# Editing a minibinder against a cyclin-like domain-containing protein

The target is a cyclin-like domain-containing protein from Mesangiospermae.

Target sequence: MKILGEALKLCQPINSNSISVHRPRFCTLLQLNKSAQELAAHIGEVVINKCFCTRRNPISISAADIYLACQLEDKRKTQAEICKVTGLTEVTLCKVYKELQQCPP

Starting binder: SNMAANFIRFMMRIQPRARPAYKALRAIVKNGPSKKNIRRLRRGLKRITKSKRDRRRALNAVKRARSERDLLRAAEIIAQIA

Modelled complex:
Amino acid sequence: MKILGEALKLCQPINSNSISVHRPRFCTLLQLNKSAQELAAHIGEVVINKCFCTRRNPISISAADIYLACQLEDKRKTQAEICKVTGLTEVTLCKVYKELQQCPP
Amino acid sequence: SNMAANFIRFMMRIQPRARPAYKALRAIVKNGPSKKNIRRLRRGLKRITKSKRDRRRALNAVKRARSERDLLRAAEIIAQIA
């Protein structure tokens, strides 16, 4: 069991650690509560484990996770606010946000 | 907080075959288990797996749940099955 868990980490895309590093900083800058931060983290775990959006850079994935969590919790964060904090364009954020919600083929 | 309910809403978007199971689980998160909602959950699980063992595993996780964290774990079990 312990060895299997380590093997799964080694098989994960190289961006998985980078995704988790950026999210807390962005959440702090957006002044999000703990519930929204935890929800974004769970969304990110599903994205990594199901290999959604693994071709996107970790900043884009982190930003989209946060935007989705905010939408689900009705936190009234706009795409523009998230883009300002993360440095993404609104076009990029919108595309990655939509990709997170697509069923893999 | 409504974290489990919101996670379930996300899962319904990315696993549409499991949507009936997730709708039943969402009702259980909000209102508690009932015979009606357990039946709905079982029907939804049949749509995503033929394994009686996997369905029993998910149903038992829900029936034994005493916290939001337990129901979140049940949602994760459904995600693995789907």

All structures and binding effects here are computed, not measured, and may be mistaken.

## Round 1: p.Phe7Arg + p.Gln15Tyr

The starting binder is the initial template. Its Phe7, in helix 1, rests on target Leu39, His42 and Val46, while its loop residue Gln15 grazes target Lys50. How do arginine and tyrosine fare there?

The variant is far inferior by the score, with no reliable placement on the target. A charge probably suits this largely hydrophobic patch poorly, though Tyr15 may contribute.

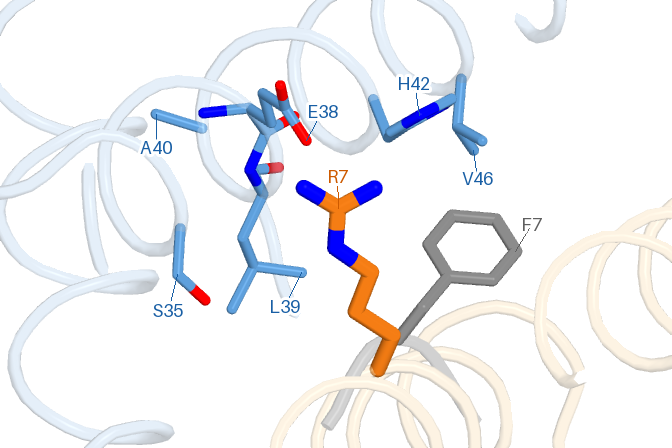
The p.Phe7Arg edit, overlaid on the template's pose, with the old side chain gray, the new one orange and target residues including Leu39, His42 and Val46 blue. The close-ups each come from a single predicted structure, whose polar contacts are dashed; the text goes by what most predictions agree on, which may be fewer bonds.

## Round 2: p.Met3Arg + p.Phe7Leu

Binder Met3, also in helix 1, lies against target Glu38 and Leu39. What happens if it becomes arginine while Phe7, over target Leu39, His42 and Val46, becomes leucine?

The pair comes out far behind in the prediction, and its binding position is uncertain. Leucine may cover the patch less well than a ring, or arginine may sit badly beside target Leu39.

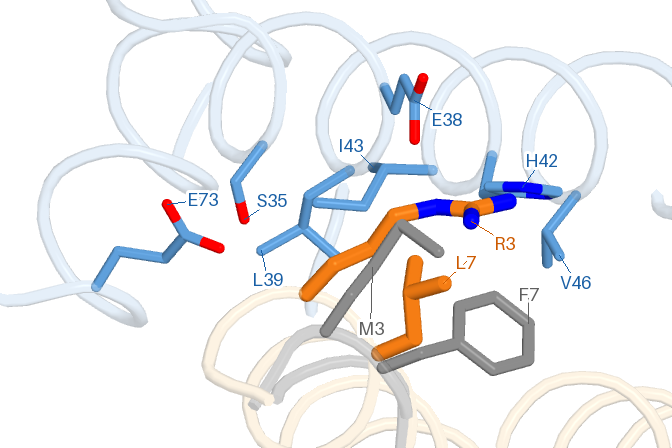
The p.Met3Arg + p.Phe7Leu edits, overlaid on the template's pose, near target Glu38, Leu39, His42 and Val46.

## Round 3: p.Arg9Gly + p.Arg13His

In helix 1, binder Arg9 hydrogen-bonds to the backbone of target Leu72, and binder Arg13 both leans on and hydrogen-bonds to target Gln101. What do glycine and histidine do here?

They are predicted to be harmful, and no dependable pose emerges. Glycine may loosen the helix, and histidine lacks arginine's reach.

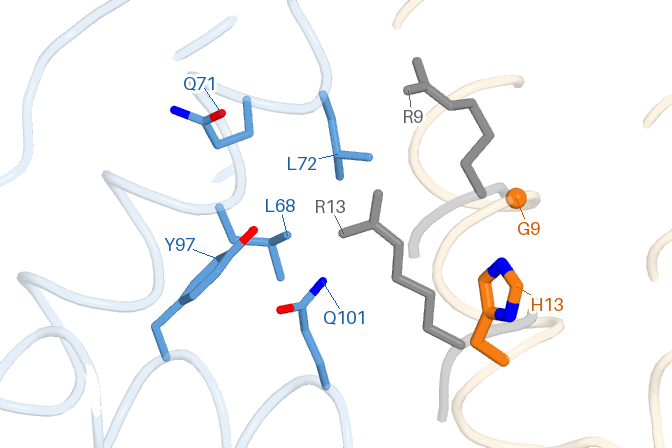
The p.Arg9Gly + p.Arg13His edits beside target Leu72 and Gln101.

## Round 4: p.Arg17Tyr + p.Glu76Lys

Binder Arg17, in a loop, has no lasting target contact, and binder Glu76, in helix 5, just brushes target His42. How do tyrosine and lysine compare?

This variant is far superior by the score and becomes the template. Lys76 lies against target His42 and Glu45, hydrogen-bonding to the first and forming a salt bridge with the second. Binder Asn6 gains a hydrogen bond to target Glu73, and binder Ile14 meets target Cys103. Turning likely charge repulsion into attraction is a plausible cause, although Tyr17, which makes no steady contact, is not tested separately.

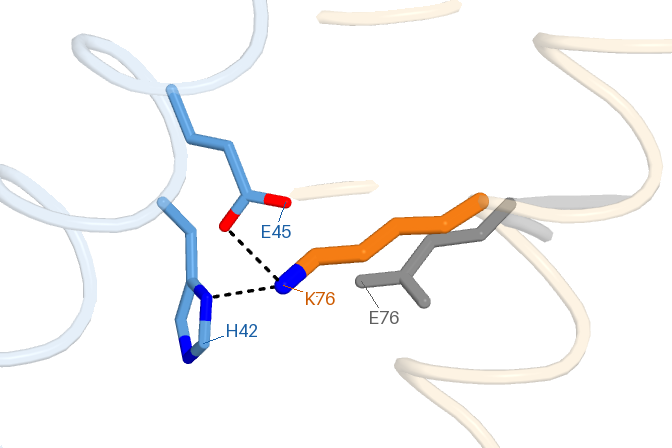
The p.Glu76Lys edit beside target His42 and Glu45.

## Round 5: p.Asn2Ser + p.Arg13Ile

Binder Asn2, just before helix 1, skims target Glu73, and binder Arg13 hydrogen-bonds to target Gln101. What follows from serine and isoleucine?

The variant comes out behind in the prediction. Ser2 has no regular contact, and Ile13 touches target Gln101 without a hydrogen bond. Position 13 may prefer a long side chain with a polar tip.

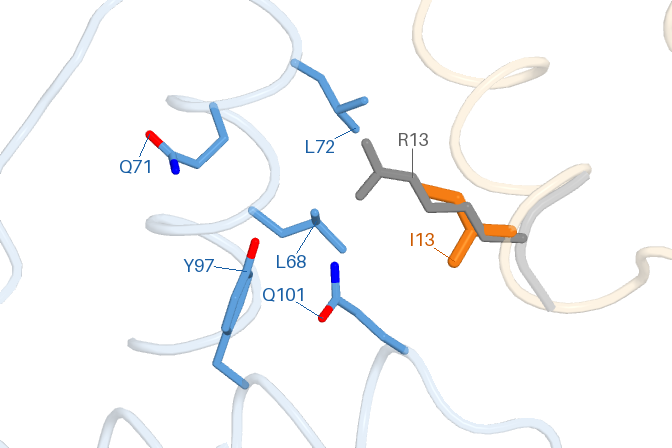
The p.Arg13Ile edit among target Leu68, Gln71 and Gln101.

## Round 6: p.Asn6Arg + p.Pro16His + p.Leu72His

Binder Asn6, in helix 1, sits against target Leu72 and hydrogen-bonds to its backbone and to target Glu73. The binder's loop residue Pro16 has no steady contact, and its own Leu72, in helix 5, rests on target His42. How does replacing all three turn out?

It is predicted to be very harmful, leaving no trustworthy pose. Arginine may be too long for asparagine's hydrogen bonds, but either histidine could also be responsible.

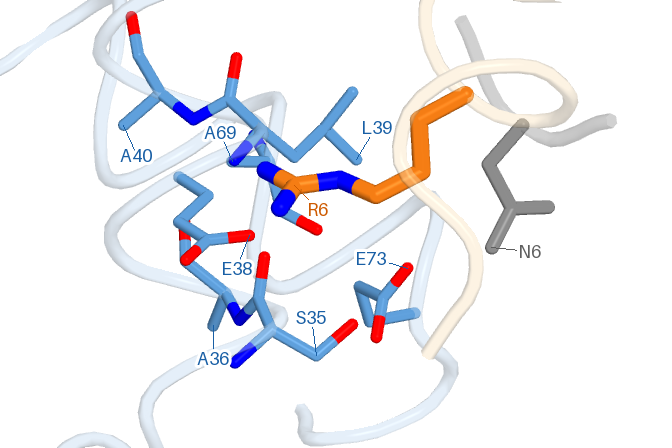
The p.Asn6Arg edit, overlaid on the template's pose, near target Leu39 and Glu73.

## Round 7: p.Phe7Gln + p.Arg13Tyr

Binder Phe7 covers target Leu39, His42 and Val46, and binder Arg13 hydrogen-bonds to target Gln101. What is the effect of glutamine and tyrosine?

By the score, the result is much inferior, and its placement is unresolved. Glutamine probably cannot supply the ring's broad nonpolar surface, though Tyr13 may share the blame.

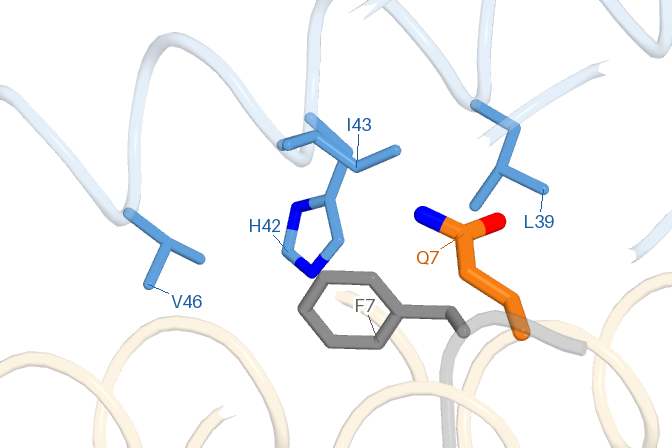
The p.Phe7Gln edit facing target Leu39, His42, Ile43 and Val46.

## Round 8: p.Arg13Ile + p.Ile48Leu

Binder Arg13, the hydrogen-bond partner of target Gln101, again becomes isoleucine. What happens when binder Ile48, in helix 3 and without steady target contact, also becomes leucine?

The prediction puts this pair far behind. Ile13 scarcely reaches target Gln101, and Leu48 stays off the interface. Both Ile13 variants trail, suggesting that arginine matters, but the contacts do not clearly explain the larger drop here.

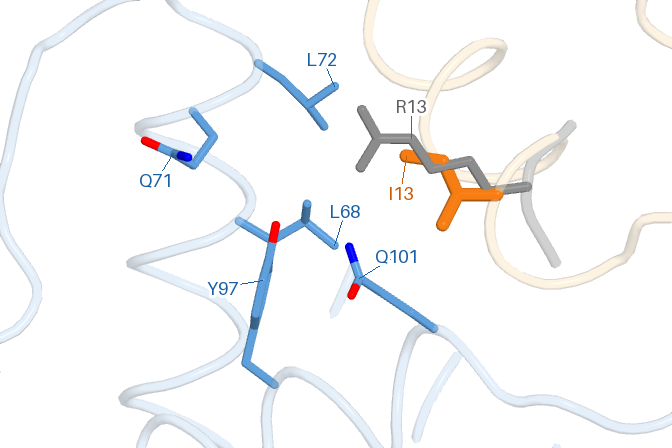
The p.Arg13Ile edit near target Leu68, Tyr97 and Gln101.

## Round 9: p.Phe10Ala + p.Arg43Lys + p.Asp70Glu

Binder Phe10, in helix 1, presses on target Ile43, Val46 and Leu68. Binder Arg43 (helix 3) and Asp70 (helix 5) have no lasting target contacts. How does alanine fare alongside two charge-preserving edits?

The combination is predicted to be helpful and becomes the template. Ala10 keeps only target Ile43, while Lys43 and Glu70 stay off the interface. Binder Asn6, Arg13 and Ile14 gain target Leu39, Leu68 and Leu100, respectively. Binder Phe7 loses target Leu39, and both Arg13's hydrogen bond and Ile14's contact with target Gln101 disappear. Removing the ring may let helix 1 settle differently, though no edit is isolated.

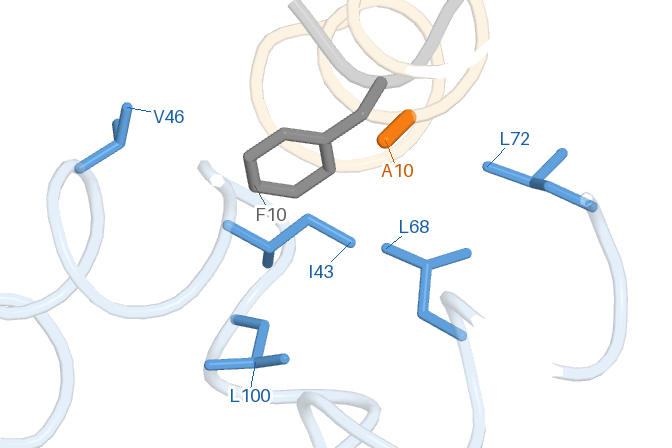
The p.Phe10Ala edit facing target Ile43, Val46 and Leu68.

## Round 10: p.Ile14Tyr + p.Ala79Thr

Binder Ile14, at the end of helix 1, nestles against target Phe52 and Leu100, and binder Ala79, in helix 5, meets target Val46. What do larger side chains do here?

They come out far behind in the prediction. Tyr14 reaches target Ile43, Val47, Leu68, Leu100 and Gln101 but leaves Phe52, and Thr79 keeps target Val46. Wider contact need not mean better fit: the ring may bury its hydroxyl unfavorably, or threonine may crowd its site.

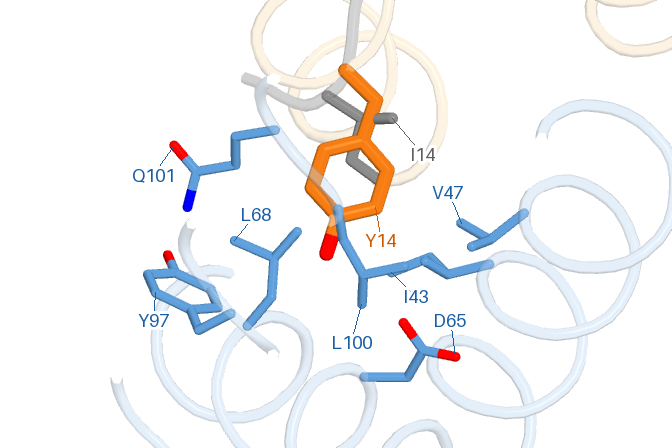
The p.Ile14Tyr edit among target Ile43, Val47, Leu68, Leu100 and Gln101.

## Round 11: p.Pro16Tyr + p.Tyr17Leu

In the loop after helix 1, binder Pro16 makes no steady contact, while binder Tyr17 now lies on target Pro105. How do tyrosine and leucine perform in their places?

The variant proves far inferior by the score, without a credible pose. Proline may shape the loop, and aromatic rings often stack well on prolines, so either loss could matter.

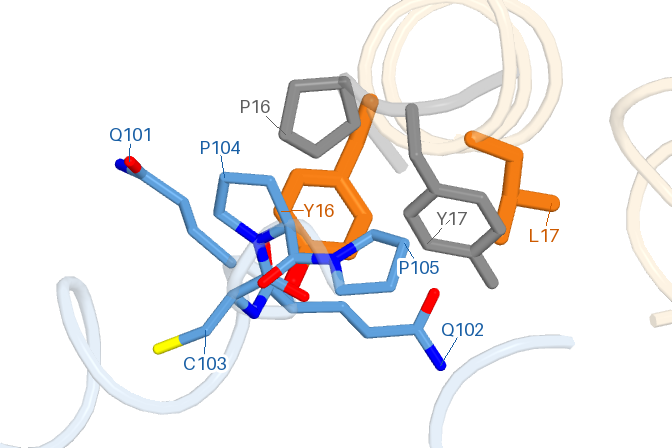
The p.Pro16Tyr + p.Tyr17Leu edits, overlaid on the template's pose, beside target Gln101 through Pro105.

## Round 12: p.Arg9Met + p.Ala79Ser

Binder Arg9 now rests against target Leu72, and binder Ala79 against target Val46. What changes with methionine and serine?

The pair is predicted to be harmless, about level with the template, which stays. Both contacts persist, although binder Ile14 loses target Leu100. Methionine probably mimics arginine's nonpolar stem, and serine is nearly as small as alanine.

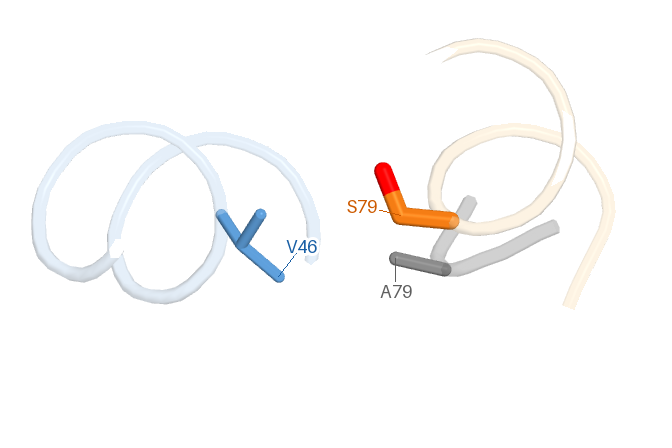
The p.Ala79Ser edit beside target Val46.

## Round 13: p.Ala10Ile + p.Ile14Thr + p.Pro16Glu

Binder Ala10 touches target Ile43, binder Ile14 sits on target Phe52 and Leu100, and binder Pro16 has no regular partner. Where do isoleucine, threonine and glutamate leave the design?

It falls far behind in the prediction, with no settled pose. Threonine may weaken a hydrophobic contact, branched isoleucine may fit awkwardly, or the loop may need its proline.

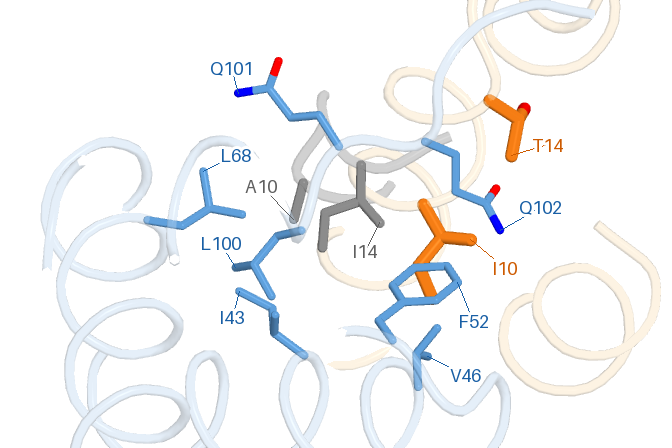
The p.Ala10Ile + p.Ile14Thr edits, overlaid on the template's pose, near target Ile43, Phe52 and Leu100.

## Round 14: p.Met3Gln + p.Arg69Glu

Binder Met3 spans target Ser35, Glu38, Leu39 and His42, while binder Arg69, in helix 5, has no steady contact. What comes of glutamine and a charge reversal?

The variant is neither superior nor inferior by the score, so the template stands. Gln3 hydrogen-bonds to the side chain and backbone of target Ser35, Glu69 remains off the interface, and binder Tyr17 picks up target Pro104. The hydrogen bonds may offset the lost packing.

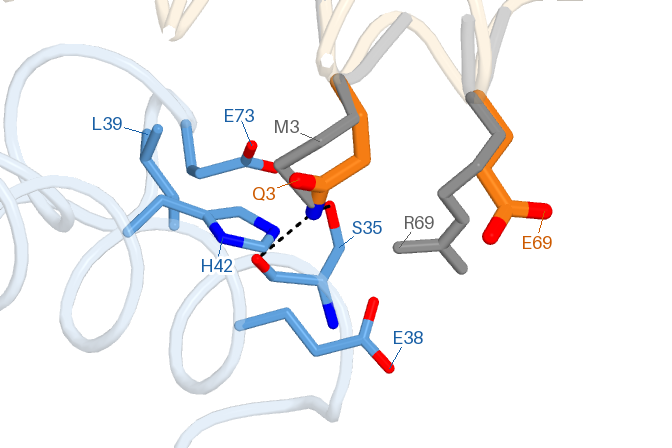
The p.Met3Gln + p.Arg69Glu edits, with target Ser35, Glu38, Leu39 and His42.

## Round 15: p.Ala10Glu + p.Ala79Val

Binder Ala10 and Ala79 touch target Ile43 and Val46, respectively. How does the design respond to glutamate and valine?

These edits are predicted to be strongly harmful, and the binder cannot be placed with confidence. Glutamate would probably bury a charge among hydrophobic residues, and valine may be too bulky.

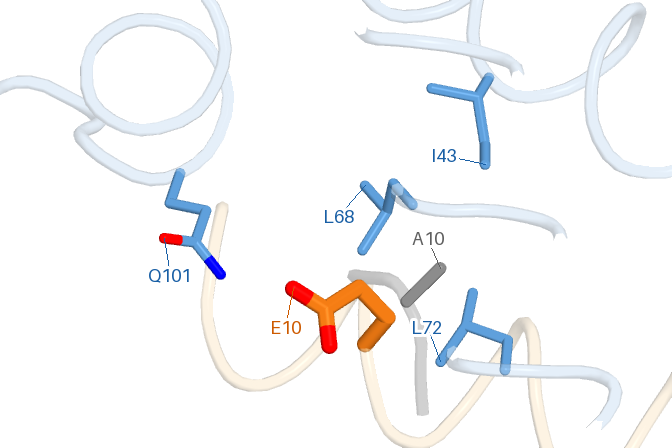
The p.Ala10Glu edit near target Ile43, Leu68 and Leu72.

## Round 16: p.Phe7Trp + p.Ala79Met

Binder Phe7 lies on target His42 and Val46, and binder Ala79 also meets that valine. What do tryptophan and methionine bring?

The score rates the variant far inferior, and its pose is unreliable. Both edits add bulk around the same target valine, so crowding is a reasonable guess.

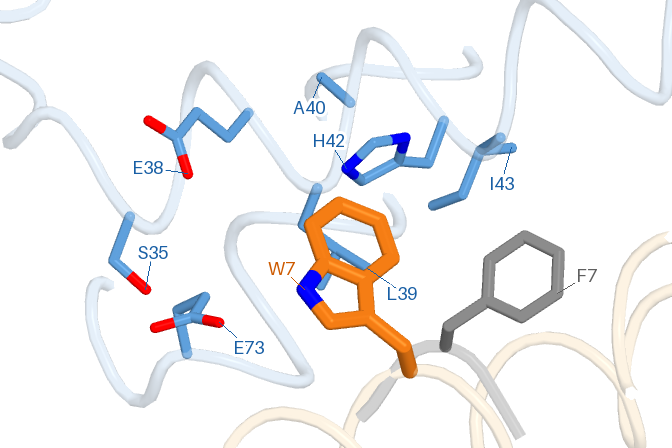
The p.Phe7Trp edit, overlaid on the template's pose, near target Leu39, His42 and Ile43.

## Round 17: p.Met3Phe + p.Gln15Asn + p.Arg69Lys

Binder Met3 contacts target Ser35, Glu38, Leu39 and His42, binder Gln15 now rests on target Phe52, and binder Arg69 has no lasting partner. How do phenylalanine, asparagine and lysine compare?

Together they come out far behind in the prediction. Phe3 keeps all but target Ser35, Asn15 leaves target Phe52 and merely grazes Pro105, and Lys69 makes no steady contact. Binder Phe7 regains target Leu39, but binder Gln80 loses its backbone hydrogen bond with target Lys50. A rigid ring at 3 or a shorter reach at 15 may shift the binder.

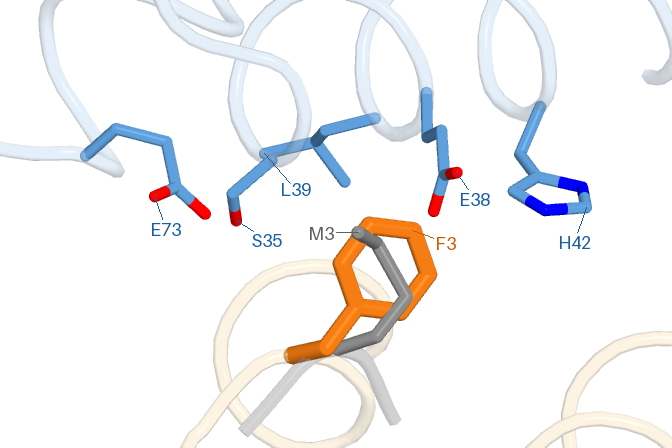
The p.Met3Phe edit beside target Ser35, Glu38, Leu39 and His42.

## The resulting design

The best design is the template from round 9, carrying p.Phe10Ala + p.Arg17Tyr + p.Arg43Lys + p.Asp70Glu + p.Glu76Lys. It is far superior to the start by the score, and its interface is confidently predicted.

Final binder: SNMAANFIRAMMRIQPYARPAYKALRAIVKNGPSKKNIRRLRKGLKRITKSKRDRRRALNAVKRARSERELLRAAKIIAQIA

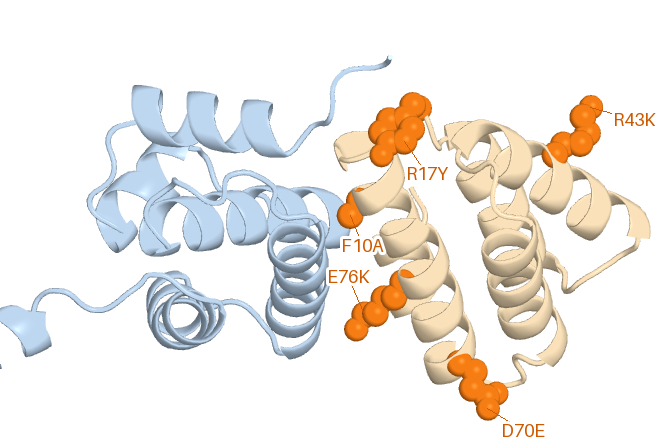
The whole final complex, with the target pale blue, the binder pale orange and side chains that differ from the start as orange spheres.

## What this target wants

Since edits always come in groups, preferences at single positions are inferences. The predictions favor a binder whose helices 1 and 5 converge on target His42 and Val46. Binder Phe7, Met11, Leu72 and Ala79 supply nonpolar packing there, and Lys76 supplies a positive charge for target Glu45. Position 79 appears to need a small residue, alanine or serine.

Along helix 1, they favor flexible methionine or glutamine at 3, asparagine at 6 for target Glu73, and arginine or methionine at 9 against target Leu72. Alanine suits position 10 beside target Ile43. Arg13 lies on target Leu68 and hydrogen-bonds to Gln71, while Ile14 fits target Phe52 and Leu100. In the following loop, they favor keeping Gln15 on target Phe52, Pro16 in place and Tyr17 on target Pro105.

The predictions argue against replacing binder Phe7, Arg13, Ile14 or Pro16, putting glutamate or isoleucine at 10, or enlarging position 79 beyond serine.